The target is an SRPBCC domain-containing protein: MEKMHFSIVIDAPKEKVWKTMLDEDTYRLWTDVFMPGSHYVGEWSEGSKILFLAPDESGKMSGMISRIKENRKYEYVSIEHRGEVEDGKEKEMEWAGALENYTFHEKDDKTEVLVDMDANEEFKEML

The starting binder is a nanobody: QVQLVETGGGLVQTGGSLRLSCKASGRTSYVNIMGWFRQAPGKERDFVAKIIWRIGITTYADSVKGRFTISRDNASNMVYLLMNNLKPEDTAVYYCAAFRVHPFSPSSSSSNLYWGQGTQVTVSS

Modelled complex:
């Protein structure tokens, strides 16, 4: 497992970028491209448990069990992945503690989003 | 939870064509990207092509662009790799892969990544 670092510049203020990514209604919209019915259950506040979920074809939930390690609103969020939900059942996994970190830096009315995450070599080509 | 079986490998001469097939079975709704990787003797496994299942967007490694085509048959849960104008450097074991990629999902999870057994492609001079 290796660390990945990449960034993207978005033509919008950081508060709008943050809200579009994390607010429940907009989260559902942009994540639907990846898996229909994507949503989360939980809170983004520091220390909170959050589940990132999607149903399979039979309606059974699968997804991620995570904890918000750090949240500096409109600036930075660190997501610590803990385990999985499979068939509605939670299970802590051996890779618990893997981080997915987002930094929001506003410059000249645009936002640079820096992404730092733990990843397999094979997954690099999927991003 | 997802099983992948590749077929269609073999021996072909330079300039020839092959079509690889990958049958996906099991909990296929768990995955949203299918792809092909290859591993030549003594080398690491390299990306070849991927398709985003829902929207059909394809991506190719530079070394195969214009020669290889990835496609999907929704009705049969099949993924194909059509390989044209094959070269000796394309010789490798080709692996079908299935991925569950989601913005807030650890890329290192084994439950996000499934592999087939591989099929040998050999391109003779």
């Amino acid at each position: 497992m290796e660390k990945m670092h990449f960034s993207i510049v978005i033509d919008a203020p950081k508060e709008k970028v943050w809200k579009t990514m994390l607010d429940e209604d907009t989260y559902r919209l942009w994540t639907d491209v990846f898996m229909p019915g994507s949503h989360y259950v939980g809170e983004w506040s520091e220390g909170s448990k959050i589940l990132f979920l999607a149903p399979d074809e039979s309606g059974k939930m699968s997804g991620m069990i995570s904890r918000i390690k750090e949240n500096r609103k409109y600036e930075y969020v660190s997501i610590e992945h803990r385990g999985e939900v499979e068939d509605g059942k939670e299970k802590e996994m051996e890779w618990a503690g893997a981080l997915e970190n987002y930094t929001f830096h506003e410059k000249d009315d645009k936002t640079e989003v820096l992404v730092d995450m733990d990843a397999n070599e094979e997954f690099k080509e999927m991003l | 939870q997802v099983q992948l079986v590749e077929t269609g490998g073999g021996l072909v001469q330079t300039g020839g064509s092959l079509r690889l097939s990958c049958k996906a079975s099991g909990r296929t709704s768990y995955v949203n990207i299918m792809g092909w990787f290859r591993q030549a003797p003594g080398k690491e496994r390299d990306f070849v092509a991927k398709i985003i299942w829902r929207i059909g967007i394809t991506t190719y490694a530079d070394s195969v662009k214009g020669r290889f085509t990835i496609s999907r048959d929704n009705a049969s849960n099949m993924v194909y790799l059509l390989m044209n104008n094959l070269k000796p450097e394309d010789t490798a074991v080709y692996y079908c892969a299935a991925f569950r990629v989601h913005p807030f999902s650890p890329s290192s999870s084994s439950s996000n990544l499934y592999w087939g057994q591989g099929t040998q492609v050999t391109v003779s001079s």

The site centres on a hydrophobic pocket lined by target Tyr27, Trp30, Trp44, Phe52 and Ile79, which receives the binder's CDR3 loop. Target Phe123 and Met126 offer another nonpolar surface, while Asp56, Glu86 and Asp87 face CDR1. Numbering is sequential along each chain, without an antibody scheme. All structures, and all verdicts on binding, are computed rather than measured.

## Candidate 1: Arg54Asp/Phe99Trp/Phe104Leu

In CDR2, Arg54 hydrogen-bonds to the backbone of target Asp32. In CDR3, Phe99 rests on target Phe123 and Met126, and Phe104 occupies the pocket. With the three replacements, predicted affinity worsens.

No reliable pose emerges. Leucine may underfill the pocket, or aspartate may repel target Asp32, but the effects cannot be separated.

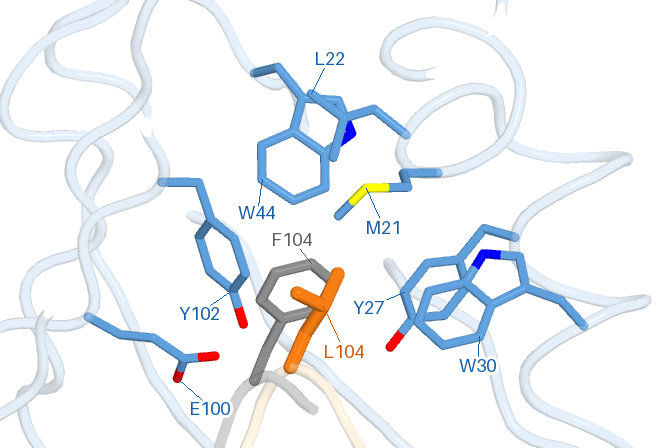
Phe104Leu, old side chain gray and new orange, with target residues in blue, including Tyr27, Trp30 and Trp44. The close-ups each come from a single predicted structure, whose polar contacts are dashed; the text goes by what most predictions agree on, which may be fewer bonds.

## Candidate 2: Tyr30Pro/Phe104Asn

Tyr30 in CDR1 lies against target Asp56 and Ser62, and Phe104 sits among the pocket's aromatic rings. Introduced into the starting design, the pair produces a predicted loss in binding.

The binder again cannot be placed with confidence. Burying a polar amide is plausibly costly, and proline may distort CDR1.

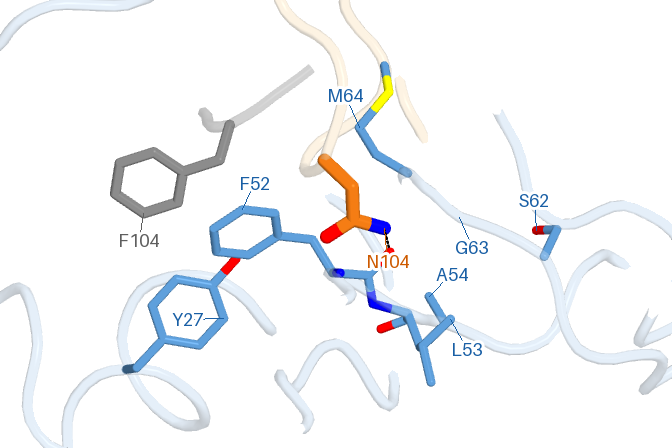
Phe104Asn, with target Tyr27, Phe52 and Met64.

## Candidate 3: Phe99Trp/His102Tyr

Within CDR3, Phe99 contacts target Phe123 and Met126, while His102 touches target Met35 and hydrogen-bonds to Ser38. The double replacement boosts computed affinity, making this the best design so far.

Trp99 lies against target Met126 and hydrogen-bonds to its backbone, which a phenyl ring cannot do. Binder Tyr102 settles on target Ser62, Gly63 and Met64. Either new fit could explain the gain.

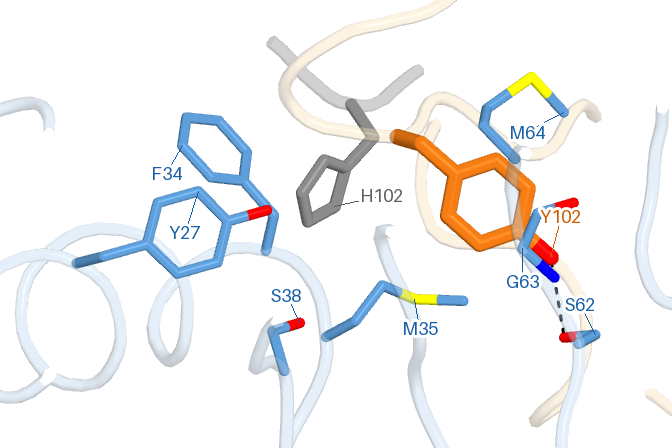
His102Tyr, with target Met35, Ser38, Ser62, Gly63 and Met64.

## Candidate 4: Ser111Tyr

Ser111 in CDR3 only grazes target Glu84. With tyrosine here, predicted affinity is maintained, and serine stays.

The ring leans on Glu84, but covering a charged side chain probably earns little.

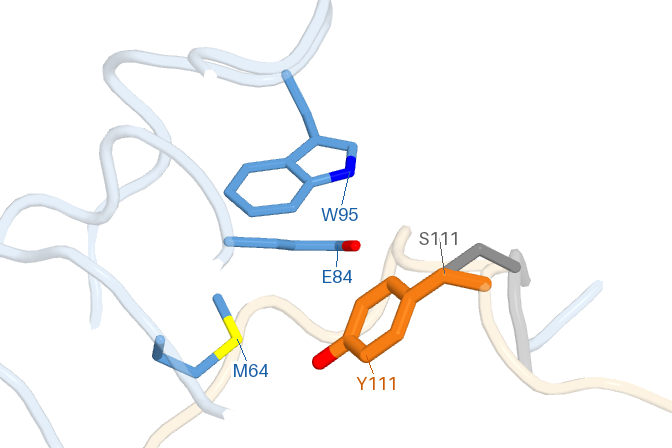
Ser111Tyr, with target Met64, Glu84 and Trp95.

## Candidate 5: Ser105Lys/Leu113Asp

In CDR3, Ser105 touches target Met64 and hydrogen-bonds through its backbone to Glu100. Leu113 covers target Phe123 and Met126. Introduced into the best design so far, the replacements produce a large loss in modelled binding and are dropped.

Lys105 keeps the backbone bond but leaves Met64, and Asp113 loses Phe123. Lysine may be too bulky here, and a carboxylate is probably ill suited to the nonpolar patch.

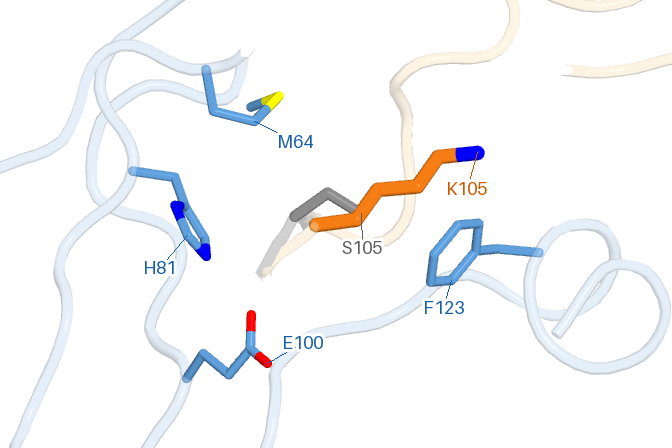
Ser105Lys, with target Met64, His81 and Glu100.

## Candidate 6: Ser105Gly

Ser105, beside target Met64 and Glu100, now changes alone. The replacement raises predicted affinity and is carried forward.

Gly105 gives up Met64, but its backbone hydrogen-bonds to both target His81 and Glu100. Binder Asn112 also gains a bond to target Glu84. Removing the side chain likely lets the loop present its backbone more favorably.

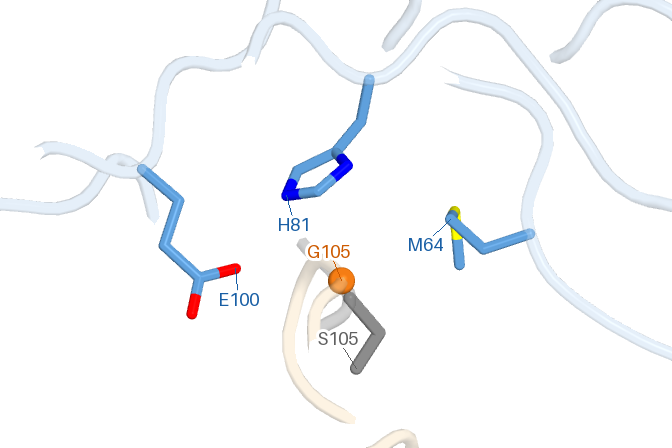
Ser105Gly, with target Met64, His81 and Glu100.

## Candidate 7: Arg27Leu/Tyr30His/Ser108Asp

In CDR1, Arg27 now forms salt bridges with target Asp56 and Asp87, while Tyr30 has no lasting partner. Ser108 in CDR3 brushes target Phe123. With all three replaced, computed affinity holds level, and none is adopted.

Leu27 loses the bridges. His30 nestles against target Met35, Asp56 and Ser62 and hydrogen-bonds to the backbone of Ala54 and Pro55. Asp108 meets target Asn120 and Phe123, and binder Arg100 pairs with target Glu84 and Glu86. Gains and losses may cancel.

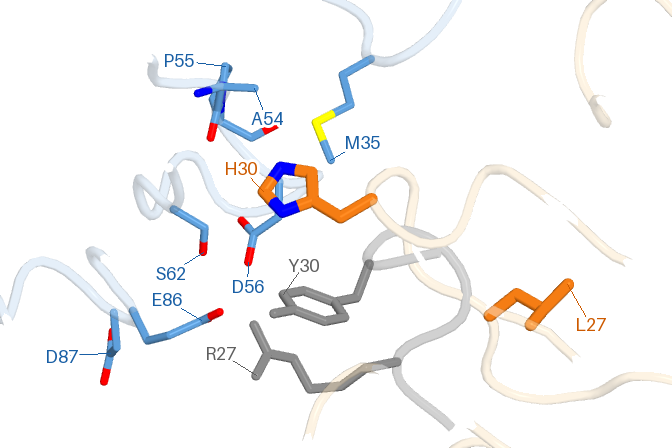
Tyr30His and Arg27Leu, with target Ala54, Pro55, Asp56 and Asp87.

## Candidate 8: Tyr30Ser

Binder Tyr30 still makes no persistent contact. Introducing serine produces no net change in predicted binding, so tyrosine remains.

Ser30 is equally unengaged, suggesting that the ring contributes little at this stage.

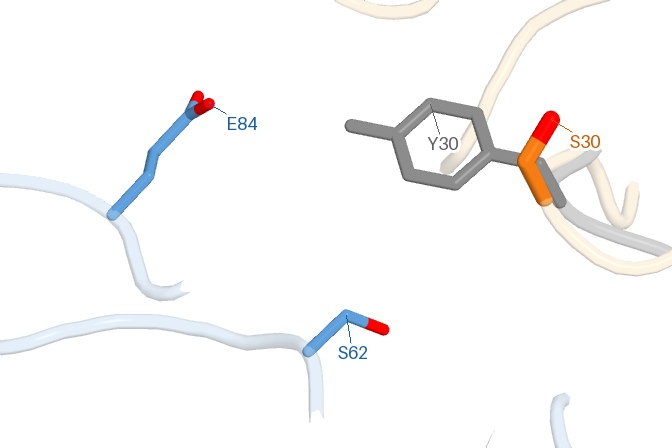
Tyr30Ser, with target Ser62 and Glu84.

## Candidate 9: Ser108Pro

Binder Ser108 makes only glancing contact with target Phe123. The replacement spares modelled affinity and is set aside.

Pro108 rests on target Met126, a compatible nonpolar contact that seems insufficient by itself.

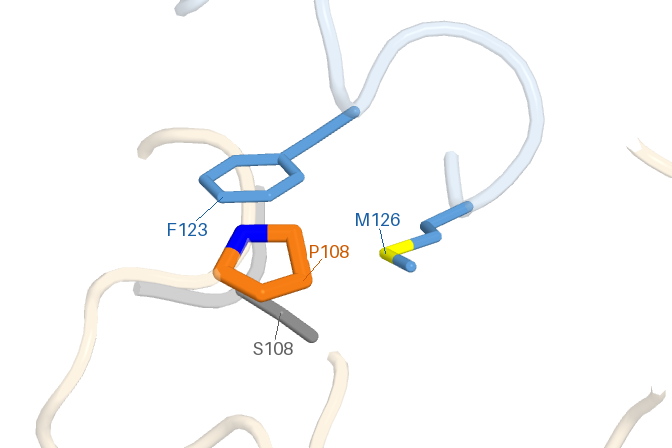
Ser108Pro, with target Phe123 and Met126.

## Candidate 10: Tyr102Phe

Binder Tyr102 lies over target Gly63 and Met64. Without its hydroxyl, predicted affinity is about the same, and tyrosine is retained.

Phenylalanine covers the same residues, so the ring probably does the work in this design.

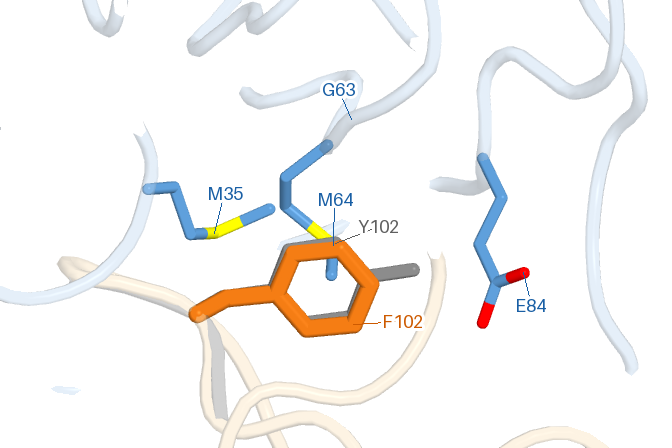
Tyr102Phe, with target Gly63, Met64 and Glu84.

## Candidate 11: Ser108Pro/Ser110Glu/Ser111Asp

These CDR3 serines are loosely engaged: Ser108 and Ser110 skim target Phe123, and Ser111 skims Glu84. Introduced together, the replacements produce a gain in computed binding, and all are kept.

Pro108 meets target Met126, Glu110 finds no stable partner, and Asp111 sits near the like charge of target Glu94. Binder Tyr102 gains a hydrogen bond to target Glu84. Since proline alone is neutral, one or both acidic residues presumably contribute, though their own contacts do not explain how.

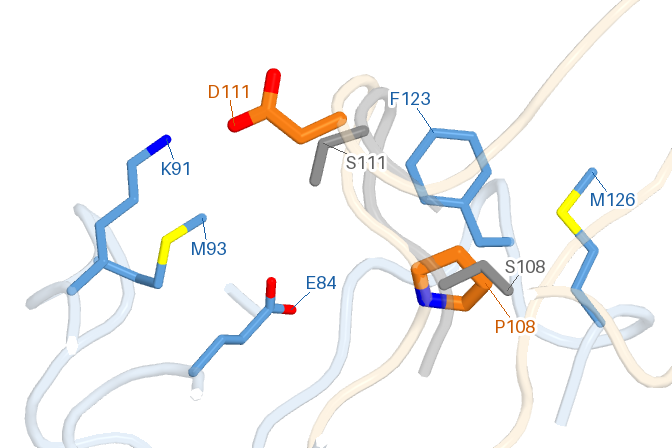
Ser108Pro and Ser111Asp, with target Glu84, Lys91, Phe123 and Met126.

## Candidate 12: Tyr102Asn/Pro103Lys/Ser107Thr

In CDR3, Tyr102 engages target Gly63, Met64 and Glu84, and Pro103 fits against target Tyr27, Trp30 and Thr31. Ser107 bonds to the backbone of target Asn120 and touches Leu127. The triple replacement severely compromises predicted affinity and is discarded.

Asn102 and Lys103 now bond through their backbones to target Asn120, Lys103 lies along target Met117 and Phe123, and Thr107 bonds to target Glu122. The loop appears to have been reseated, perhaps because both rings are gone.

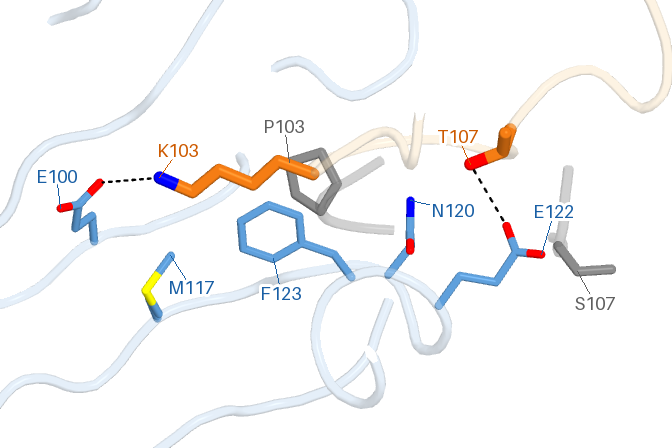
Pro103Lys and Ser107Thr, with the old binder laid onto the new pose beside target Met117, Asn120, Glu122 and Phe123.

## Candidate 13: Gly105Ala/Pro106Gly/Asp111Asn

In CDR3, Gly105 bonds to target His81 and Glu100, Pro106 sits against target Met64, His81 and Trp95, and Asp111 lies near target Glu94. With these replacements, expected affinity worsens sharply, and the best design so far stands.

Ala105 touches Met64 but loses the His81 bond. Gly106 trades its packing for a backbone bond to Glu100, and Asn111 scarcely reaches target Met93. Losing proline's surface and rigidity is a plausible cause, though the other changes may share the blame.

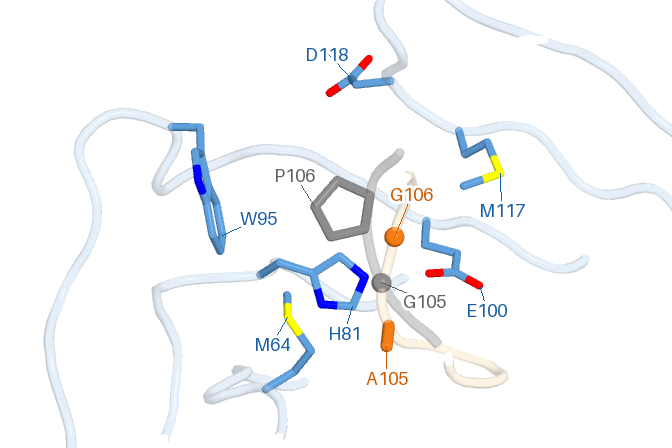
Pro106Gly and Gly105Ala, with target Met64, His81, Trp95 and Glu100.

## Candidate 14: Ser29Arg/Lys50Gly

Ser29 in CDR1 touches target Glu57, and Lys50 in CDR2 hydrogen-bonds to the backbone of target Glu125 and Leu127. Introduced into the best design so far, the pair produces a large predicted loss in binding and is rejected.

There is no dependable pose to interpret. Glycine cannot replace lysine's side-chain bonds, which may release the target's C-terminal end, but arginine could also interfere.

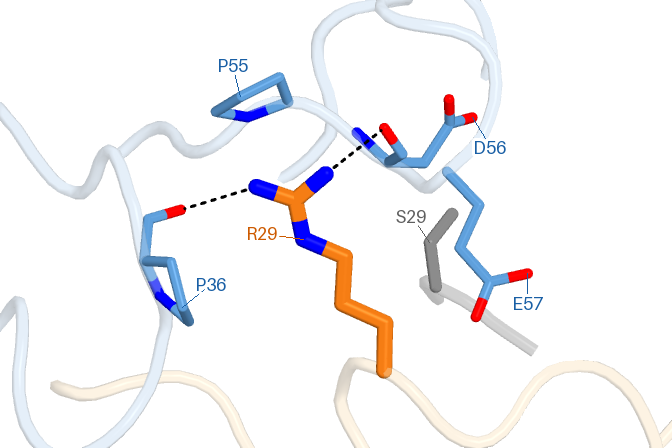
Ser29Arg, with target Pro55, Asp56 and Glu57.

## Candidate 15: Lys50Leu/Leu113Pro

Binder Lys50 holds the backbone of target Glu125 and Leu127, while Leu113 covers target Phe123 and Met126. The double replacement greatly compromises computed affinity and is not kept.

The pose shifts: Leu50 touches Met126 without lysine's hydrogen bonds, and Pro113 moves to target Glu122. Both candidates lacking Lys50 fare badly, suggesting that its amine matters, although neither changes it alone.

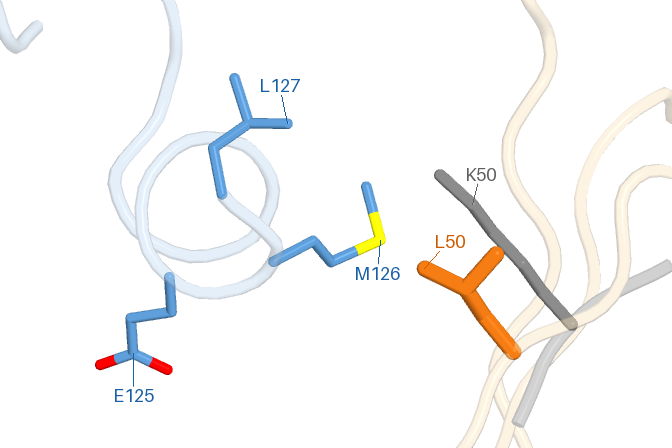
Lys50Leu, with target Glu125, Met126 and Leu127.

## The resulting design

Candidate 11 is the overall best, carrying Phe99Trp/His102Tyr/Ser105Gly/Ser108Pro/Ser110Glu/Ser111Asp. It is predicted to bind far better than the start, with moderate confidence in the modelled interface.

Its sequence is: QVQLVETGGGLVQTGGSLRLSCKASGRTSYVNIMGWFRQAPGKERDFVAKIIWRIGITTYADSVKGRFTISRDNASNMVYLLMNNLKPEDTAVYYCAAWRVYPFGPSPSEDNLYWGQGTQVTVSS

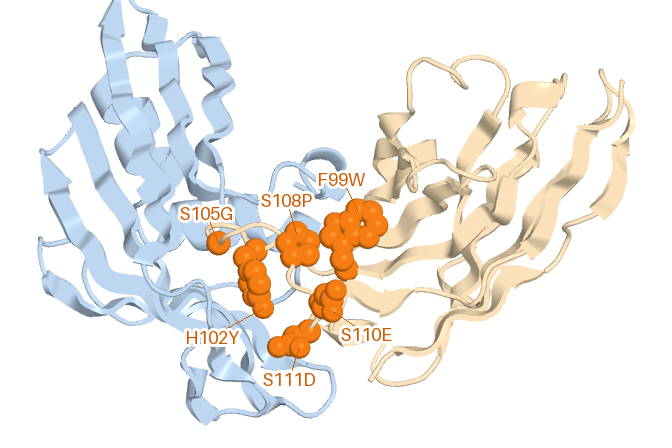
The final complex, target pale blue and binder pale orange, with side chains that differ from the start as orange spheres.

## What this target wants

The predictions favor a CDR3 that combines rings with an accessible backbone. Binder Phe104 fills the aromatic pocket, with Pro103 and Pro106 packed nearby. Position 102 accepts tyrosine or phenylalanine, and glycine at 105 is the only replacement predicted to help on its own.

At the target's C-terminal end, the favored designs place binder Trp99 and Leu113 against Met126 and use Lys50 to donate hydrogen bonds to the backbone. Proline at binder position 108 and acidic residues at 110 and 111 are favored as a set, while position 30 tolerates serine.

The predictions disfavor shrinking Phe104, removing the rings at 102, 103 and 106, enlarging residue 105, replacing Lys50, and putting an acid or proline at 113. Each of these cautions rests on combined replacements, so the individual costs remain inferences.